# Side-chain edits in a minibinder against a PadR-family regulator

The site on this target, a transcription regulator PadR N-terminal domain-containing protein from Pseudomonadota, posed a mixed chemical problem. Nonpolar helix surfaces lay among charged side chains, while nearby loops exposed aromatic rings and backbone groups. A binder had to cover nonpolar surface without stranding polar groups away from water.

Target sequence: MRFFRHDSGRHCGGRRHAHHAGDSEHLSRGRKFSSDDLQLLLLALIAERPSHGYELIKALASRSNGYYSPSPGMVYPALTYLEEIGHVTVASSGNRKCYSIAEPGRLHLAVNREHVERMLAKLEHIGRKMELARRAYAGEEIGEEGAAGWVRELIEARRALKHALLLRDKADADEQRRIADILQRATAEIIGQN

Starting design, an 89-residue minibinder: SKNSKNSRVNVGAFIMFVRAFLIKYIGLSPAEADAIVDELPDNPKAADARKFLDEIERRFGDQMDSKAEKFFDILEDMLEDWEEFEPEQ

Here is the predicted structure of the unmutated complex.
Amino acid sequence: MRFFRHDSGRHCGGRRHAHHAGDSEHLSRGRKFSSDDLQLLLLALIAERPSHGYELIKALASRSNGYYSPSPGMVYPALTYLEEIGHVTVASSGNRKCYSIAEPGRLHLAVNREHVERMLAKLEHIGRKMELARRAYAGEEIGEEGAAGWVRELIEARRALKHALLLRDKADADEQRRIADILQRATAEIIGQN
Amino acid sequence: SKNSKNSRVNVGAFIMFVRAFLIKYIGLSPAEADAIVDELPDNPKAADARKFLDEIERRFGDQMDSKAEKFFDILEDMLEDWEEFEPEQ
């Protein structure tokens, strides 16, 4: 998990996601929404009901209260791919394609169930942030919790941790082990396992 | 307009909220806020928005009351999500 996006010393060269080269790359990559993730989201929506492409675009936006809104240029190629690999079938419904889940698609969702659930929960979390931003835009009182219902102290601590890790992006192995130990102890205390 | 045609996030909404932050919480005139928003390039990427939001915090961070800080935290969280959704080049 990478929370430190201060530009002061880190440049991820835009490489398209060499998966899982190691623990440090896994930490760096765990935050990105890949094109595969878009495909899984679309597949999950189609599994809920047969859908047209425009309905899927609207459903993604609705789930995030308008913030996550991939363009038709991103969505339709993903739907074409899902059809090509047999995860969905397409039928004419008037002048438009209607996508329905196929058995290979259902199996793919089942294998990825927890990941799909996490992505859908992420979109709903983003939707709550958008609601807070709209209320602030309208001049309404925002509660003491920041976005996502967190208190300011927790938000600031998370930012401070993110910054501290960025300052250590060139740490040698001994320093990395020291940092890992700190994070493991903090995690144990947060979840109550000592 | 700073909308990105290849973005997965609603960049226009982000920019609108930044503009509202500058006007309603910092107290800039609409013209002053527009001048600052115009520093963001057309079709911005998340990296452009990161530099932009960091610069706003540097310029105005000492002027933020509690309500301004809360709204700025929402903007920061929105940018973090944009960074996560950023499509590969």

All structures were predicted, and every outcome was computed from their interfaces rather than measured.

## Round 1: M78F

The predicted effect of M78F was strongly negative. Met78, in the binder's fourth helix, had packed against target Tyr67 and hydrogen-bonded to it through the backbone. With phenylalanine, the binder could not be placed reliably, so the new contacts were unknown. A rigid ring may not have fitted where flexible methionine did.

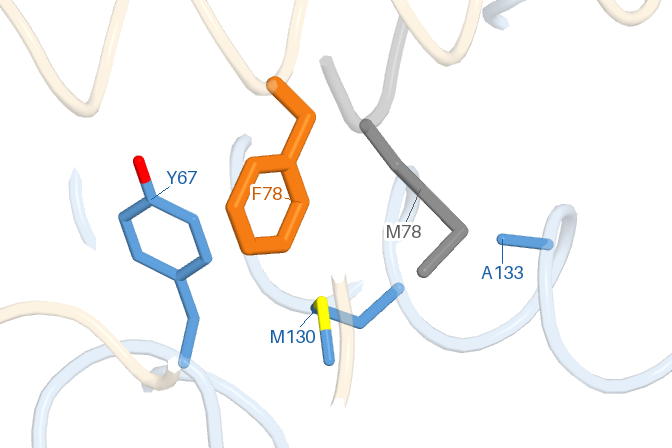
M78F near target Tyr67, Met130 and Ala133, with the old side chain gray, the new one orange and target residues blue. Throughout, dashed lines are the polar contacts of just the one model drawn; the text follows the consensus of the predictions, so the two can differ.

## Round 2: N6P

N6P was computed to be neutral and was not kept. Asn6, in the binder's N-terminal loop, had only grazed target Met74, whereas proline rested against target Ser71. Exchanging one peripheral contact for another apparently mattered little.

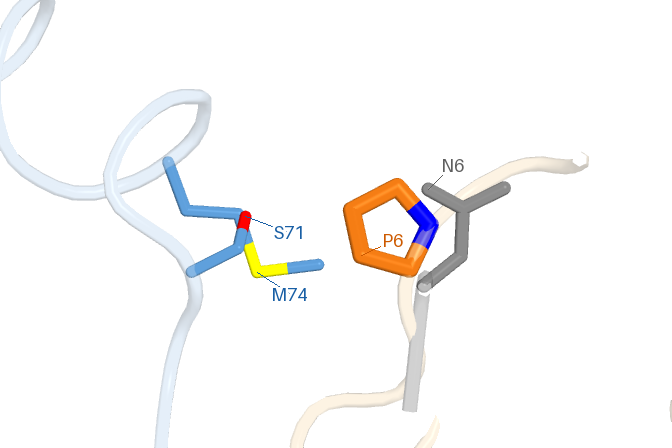
N6P beside target Ser71 and Met74.

## Round 3: D81Q

D81Q was expected to leave affinity about the same, so the starting design stood. Asp81, in the binder's fourth helix, had formed salt bridges with target Lys122 and Lys129 and touched Ile126. Glutamine kept only the Ile126 contact, while binder Asp77 paired with Lys129. The charge at position 81 therefore seemed dispensable, perhaps because a neighbor could compensate.

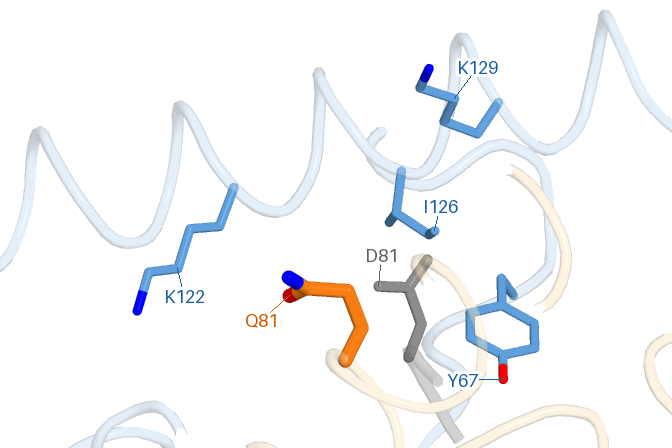
D81Q among target Tyr67, Lys122, Ile126 and Lys129.

## Round 4: A20F

A20F was expected to enhance affinity, and this variant became the best design so far. Ala20, in the binder's first helix, had touched only target Tyr137; phenylalanine reached Ala136 as well. The binder shifted, bringing its Met78 against target Met130, while its Lys24 and Tyr25 lost hydrogen bonds to the target backbone. Broader nonpolar packing probably outweighed those losses.

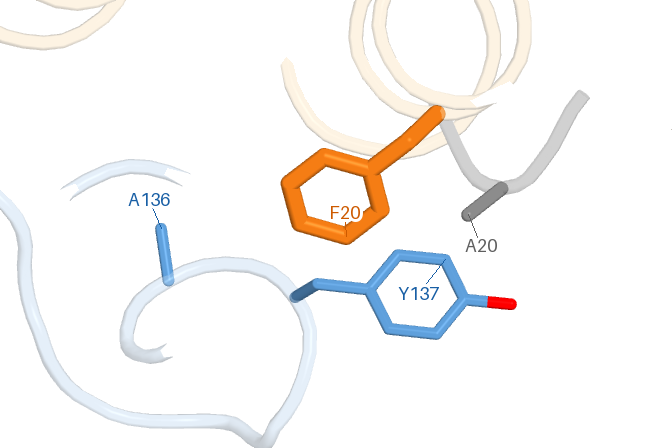
A20F next to target Ala136 and Tyr137.

## Round 5: F71W

On the design carrying A20F, F71W was computed to be highly unfavorable. Phe71, in the binder's fourth helix, had lain against target Ala133, Ala136 and Ile142. Tryptophan met the same residues, so the contacts alone did not explain the loss. A shift in the binder's position suggested that the larger ring was hard to accommodate.

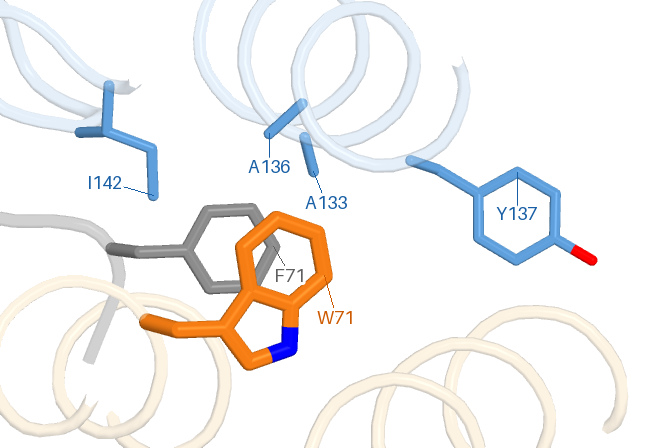
F71W with target Ala133, Ala136, Tyr137 and Ile142.

## Round 6: I74Y

I74Y was expected to reduce affinity sharply. Binder Ile74, a helical turn from Phe71, had made only light contact with target Lys129, Leu132 and Ala133. The tyrosine variant gave no dependable model of the complex. Its long ring may have lacked room, since light contact need not imply an empty pocket.

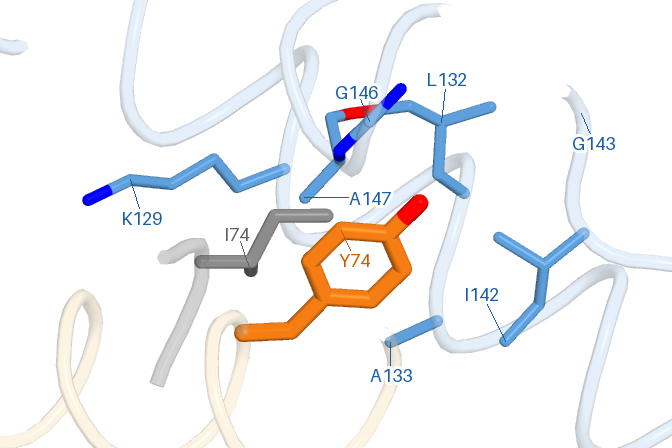
I74Y near target Lys129, Leu132, Ala133 and Ile142.

## Round 7: E88F

E88F had a large negative predicted effect. Glu88, in the binder's tail, had rested on target Lys32; phenylalanine instead met Ser34, Ser35 and Met74. As the binder moved, its Arg8 lost a hydrogen bond to target Phe33, its Met78 left target Met130, and its Asp81 parted from target Lys129. The new packing seemingly came at the expense of more useful interactions.

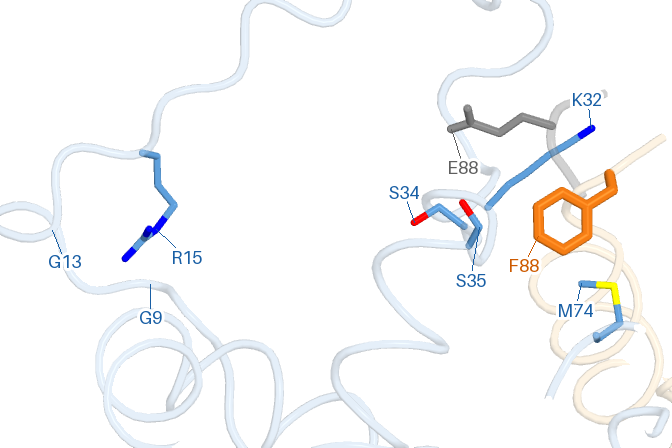
E88F with target Lys32, Ser34, Ser35 and Met74.

## Round 8: G61Y

G61Y made no appreciable predicted difference and was set aside. Gly61, in the binder's third helix, had lacked a consistent partner. Tyrosine packed against target Arg159 and His163, with a backbone hydrogen bond to Arg159. The binder also shifted, and its Glu84 lost packing with target Lys122, so gains and losses may have cancelled.

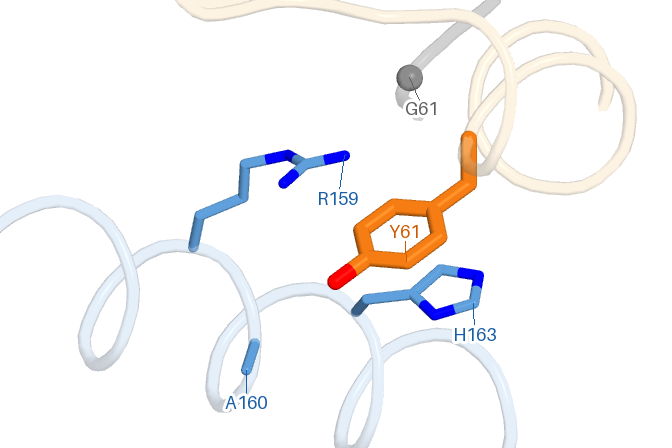
G61Y beside target Arg159, Ala160 and His163.

## Round 9: F71L

A steep reduction in affinity was expected from F71L. Leucine retained binder Phe71's contacts with target Ala136 and Ile142 but no longer reached Ala133. With both a smaller and a larger side chain faring badly, this alanine-lined surface appeared to suit the particular size and flat shape of phenylalanine.

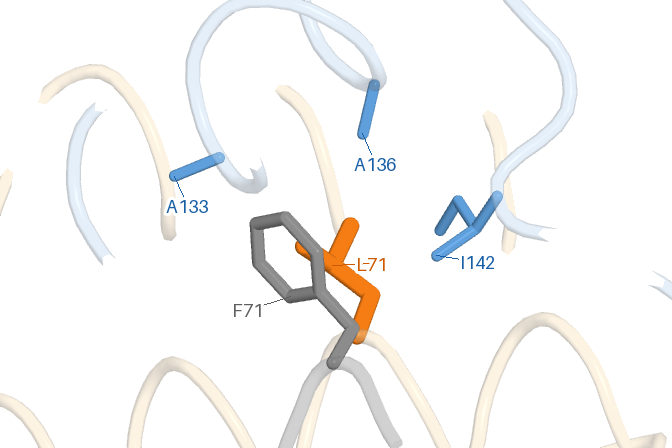
F71L with target Ala133, Ala136 and Ile142.

## Round 10: E83D

The predicted effect of E83D was negligible, and Glu83 stayed in the binder's fourth helix. Aspartate preserved the backbone hydrogen bond to target Lys32 and added a salt bridge with it. Such pairs often yield little, because both charges already interact well with water.

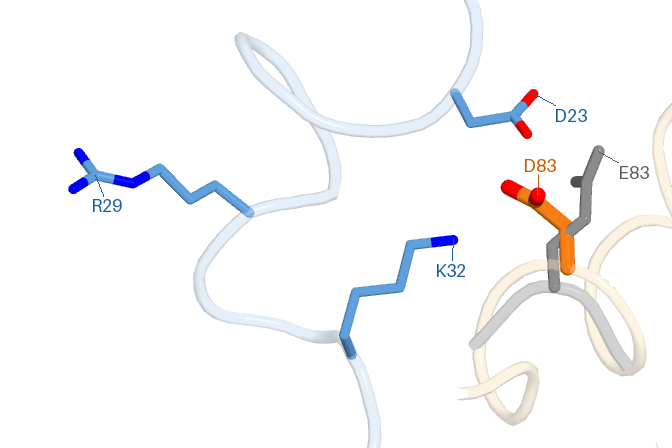
E83D near target Asp23, Arg29 and Lys32.

## Round 11: R8G

R8G was computed to be favorable and joined A20F in the best design so far. Binder loop residue Arg8 had packed against target Tyr68 and Met74 and hydrogen-bonded to the backbones of Phe33 and Ser69. Glycine kept only the backbone pairing with Ser69, and in the shifted complex binder Glu57 formed a salt bridge with target Lys162. The local contacts did not explain the gain; possibly the loop settled more easily without a bulky, charged side chain.

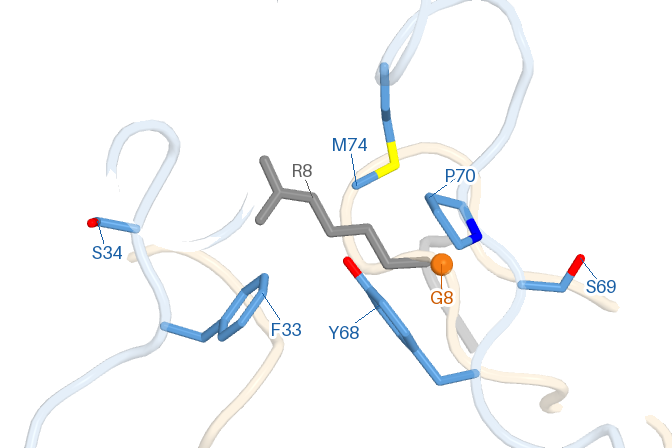
R8G with target Phe33, Tyr68, Ser69 and Met74.

## Round 12: D54I

Predicted affinity was essentially unchanged by D54I, which was not carried forward. Neither aspartate nor isoleucine at this position in the binder's third helix held a lasting contact with the target. New contacts elsewhere, including a salt bridge from binder Glu57 to target Arg159, brought no evident benefit.

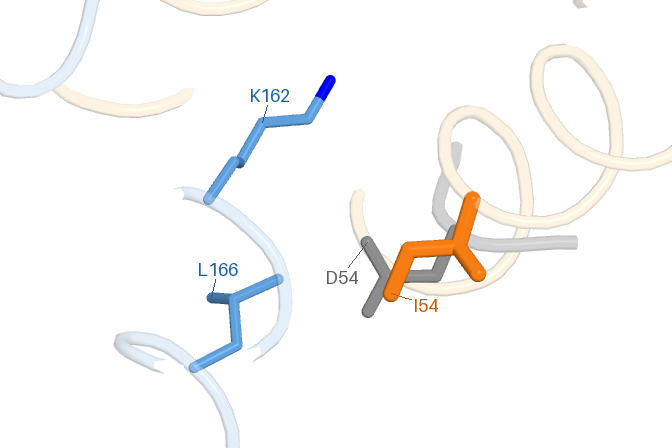
D54I with target Lys162 and Leu166.

## Round 13: I74W

I74W was computed to be strongly unfavorable. Where binder Ile74 had merely brushed the target, tryptophan packed against Leu132, Ala133 and Ile142, and the salt bridge from binder Glu57 to target Lys162 disappeared. Together with I74Y, this suggested that a large aromatic residue here disturbed the fit of the helix, even when it added local contact.

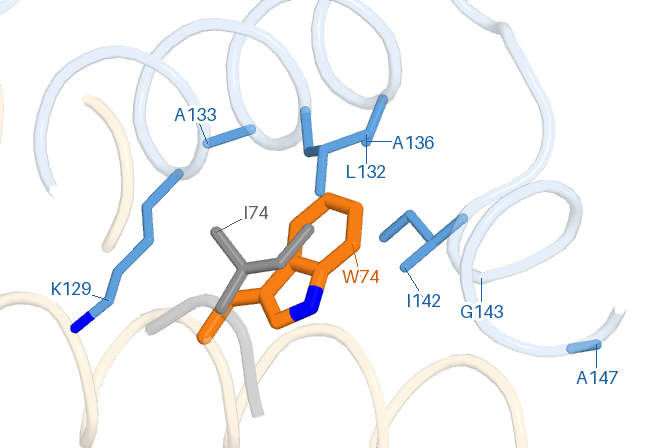
I74W among target Lys129, Leu132, Ala133 and Ile142.

## Round 14: E86I

For E86I, the predicted effect was negative. Glu86, in the binder's tail, had scarcely reached target Lys32, whereas isoleucine lay against target Tyr68. The binder moved, gaining polar contacts along its fourth helix but losing the pairing of its Glu57 with target Lys162. As with E88F, a nonpolar residue may have drawn the tail into a less suitable arrangement.

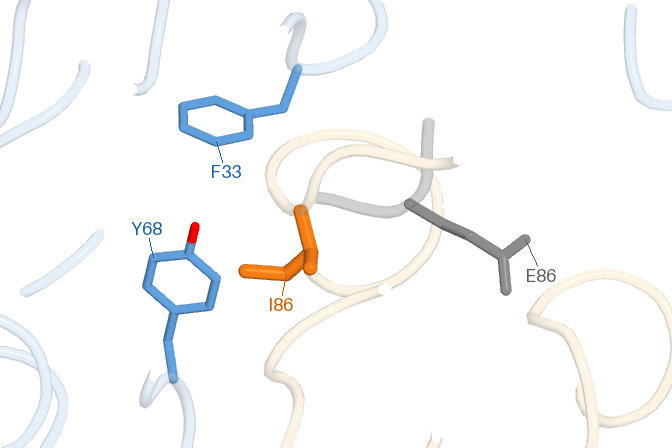
E86I near target Phe33 and Tyr68, with the old binder laid onto the new pose.

## Round 15: F20L

F20L was expected to reduce affinity greatly, so the binder kept Phe20. Leucine still touched target Ala136 and Tyr137, although the complex shifted, leaving the cause unclear from the contacts. Since phenylalanine outperformed both alanine and leucine, its broad aromatic face probably made the better partner for Tyr137.

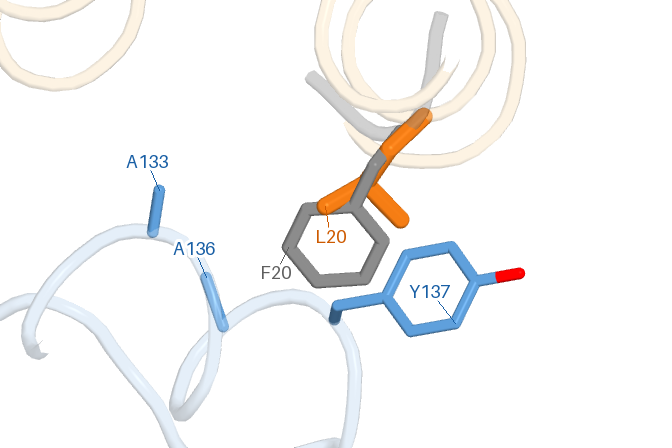
F20L beside target Ala133, Ala136 and Tyr137.

## Round 16: D81F

The predicted effect of D81F was positive, and the edit was kept. Binder Asp81 had paired with target Lys122 and touched Ile126. Phenylalanine gave up the salt bridge but packed among target Tyr67, Tyr68, Lys122, Leu123 and Ile126, while binder Asp77 gained a hydrogen bond to target His125. Removing the charge with glutamine had been neutral on the starting design, so the benefit likely came from filling this largely nonpolar patch.

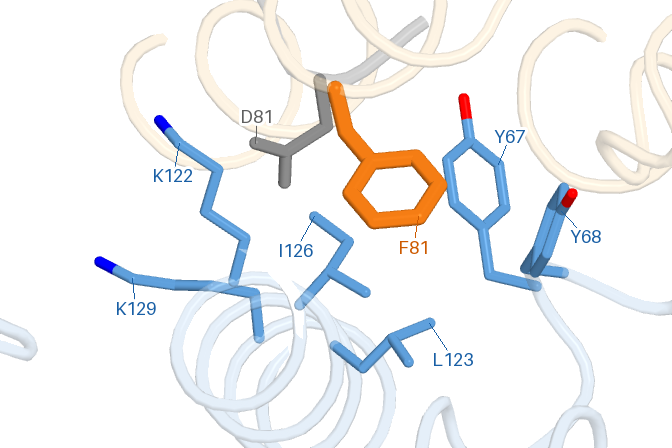
D81F among target Tyr67, Tyr68, Lys122, Leu123 and Ile126.

## The resulting design

The best design overall carried A20F, R8G and D81F. Its interface was modelled with confidence, and its predicted binding was far more favorable than that of the start.

Final sequence: SKNSKNSGVNVGAFIMFVRFFLIKYIGLSPAEADAIVDELPDNPKAADARKFLDEIERRFGDQMDSKAEKFFDILEDMLEFWEEFEPEQ

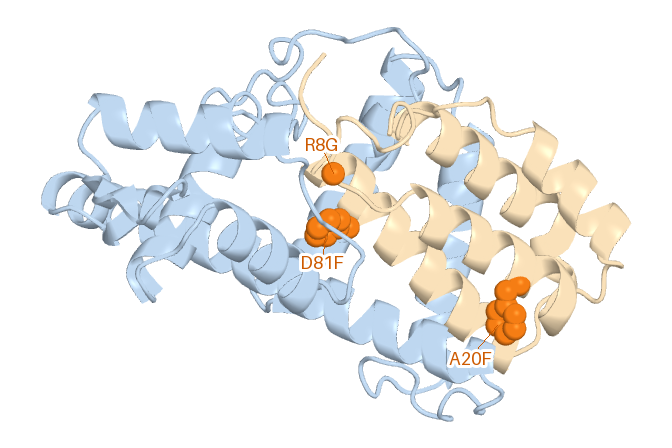
The whole final complex, with the target pale blue, the binder pale orange and the side chains that differ from the start as orange spheres.

## What this target wants from a binder

The predictions favored a closely fitted nonpolar core. Binder Phe17, Phe20 and Phe71 covered the target helix around Ala133, Ala136 and Tyr137, while binder Phe81 and Phe85 packed near target Tyr68 and Lys122. Phenylalanine was the best residue tried at binder positions 20, 71 and 81. Between these patches, Ile74 and Met78 were preferred to aromatic replacements.

Polar contacts bordered that core. Binder Gly8 and Asn10 paired with the backbone of target Ser69 and Tyr67, with glycine favored over arginine at position 8. Binder Asp73, Glu76, Asp77 and Glu84 met target Arg158, Lys162, Lys129 and Lys122, respectively, although no edit tested those acids directly.

The predictions argued against bulky rings at binder positions 74 and 78, tryptophan at 71, leucine at 20 or 71, and nonpolar replacements for the tail's Glu86 and Glu88. Extra peripheral contacts generally offered little, and added bulk was favored only where its shape appeared to match the target surface.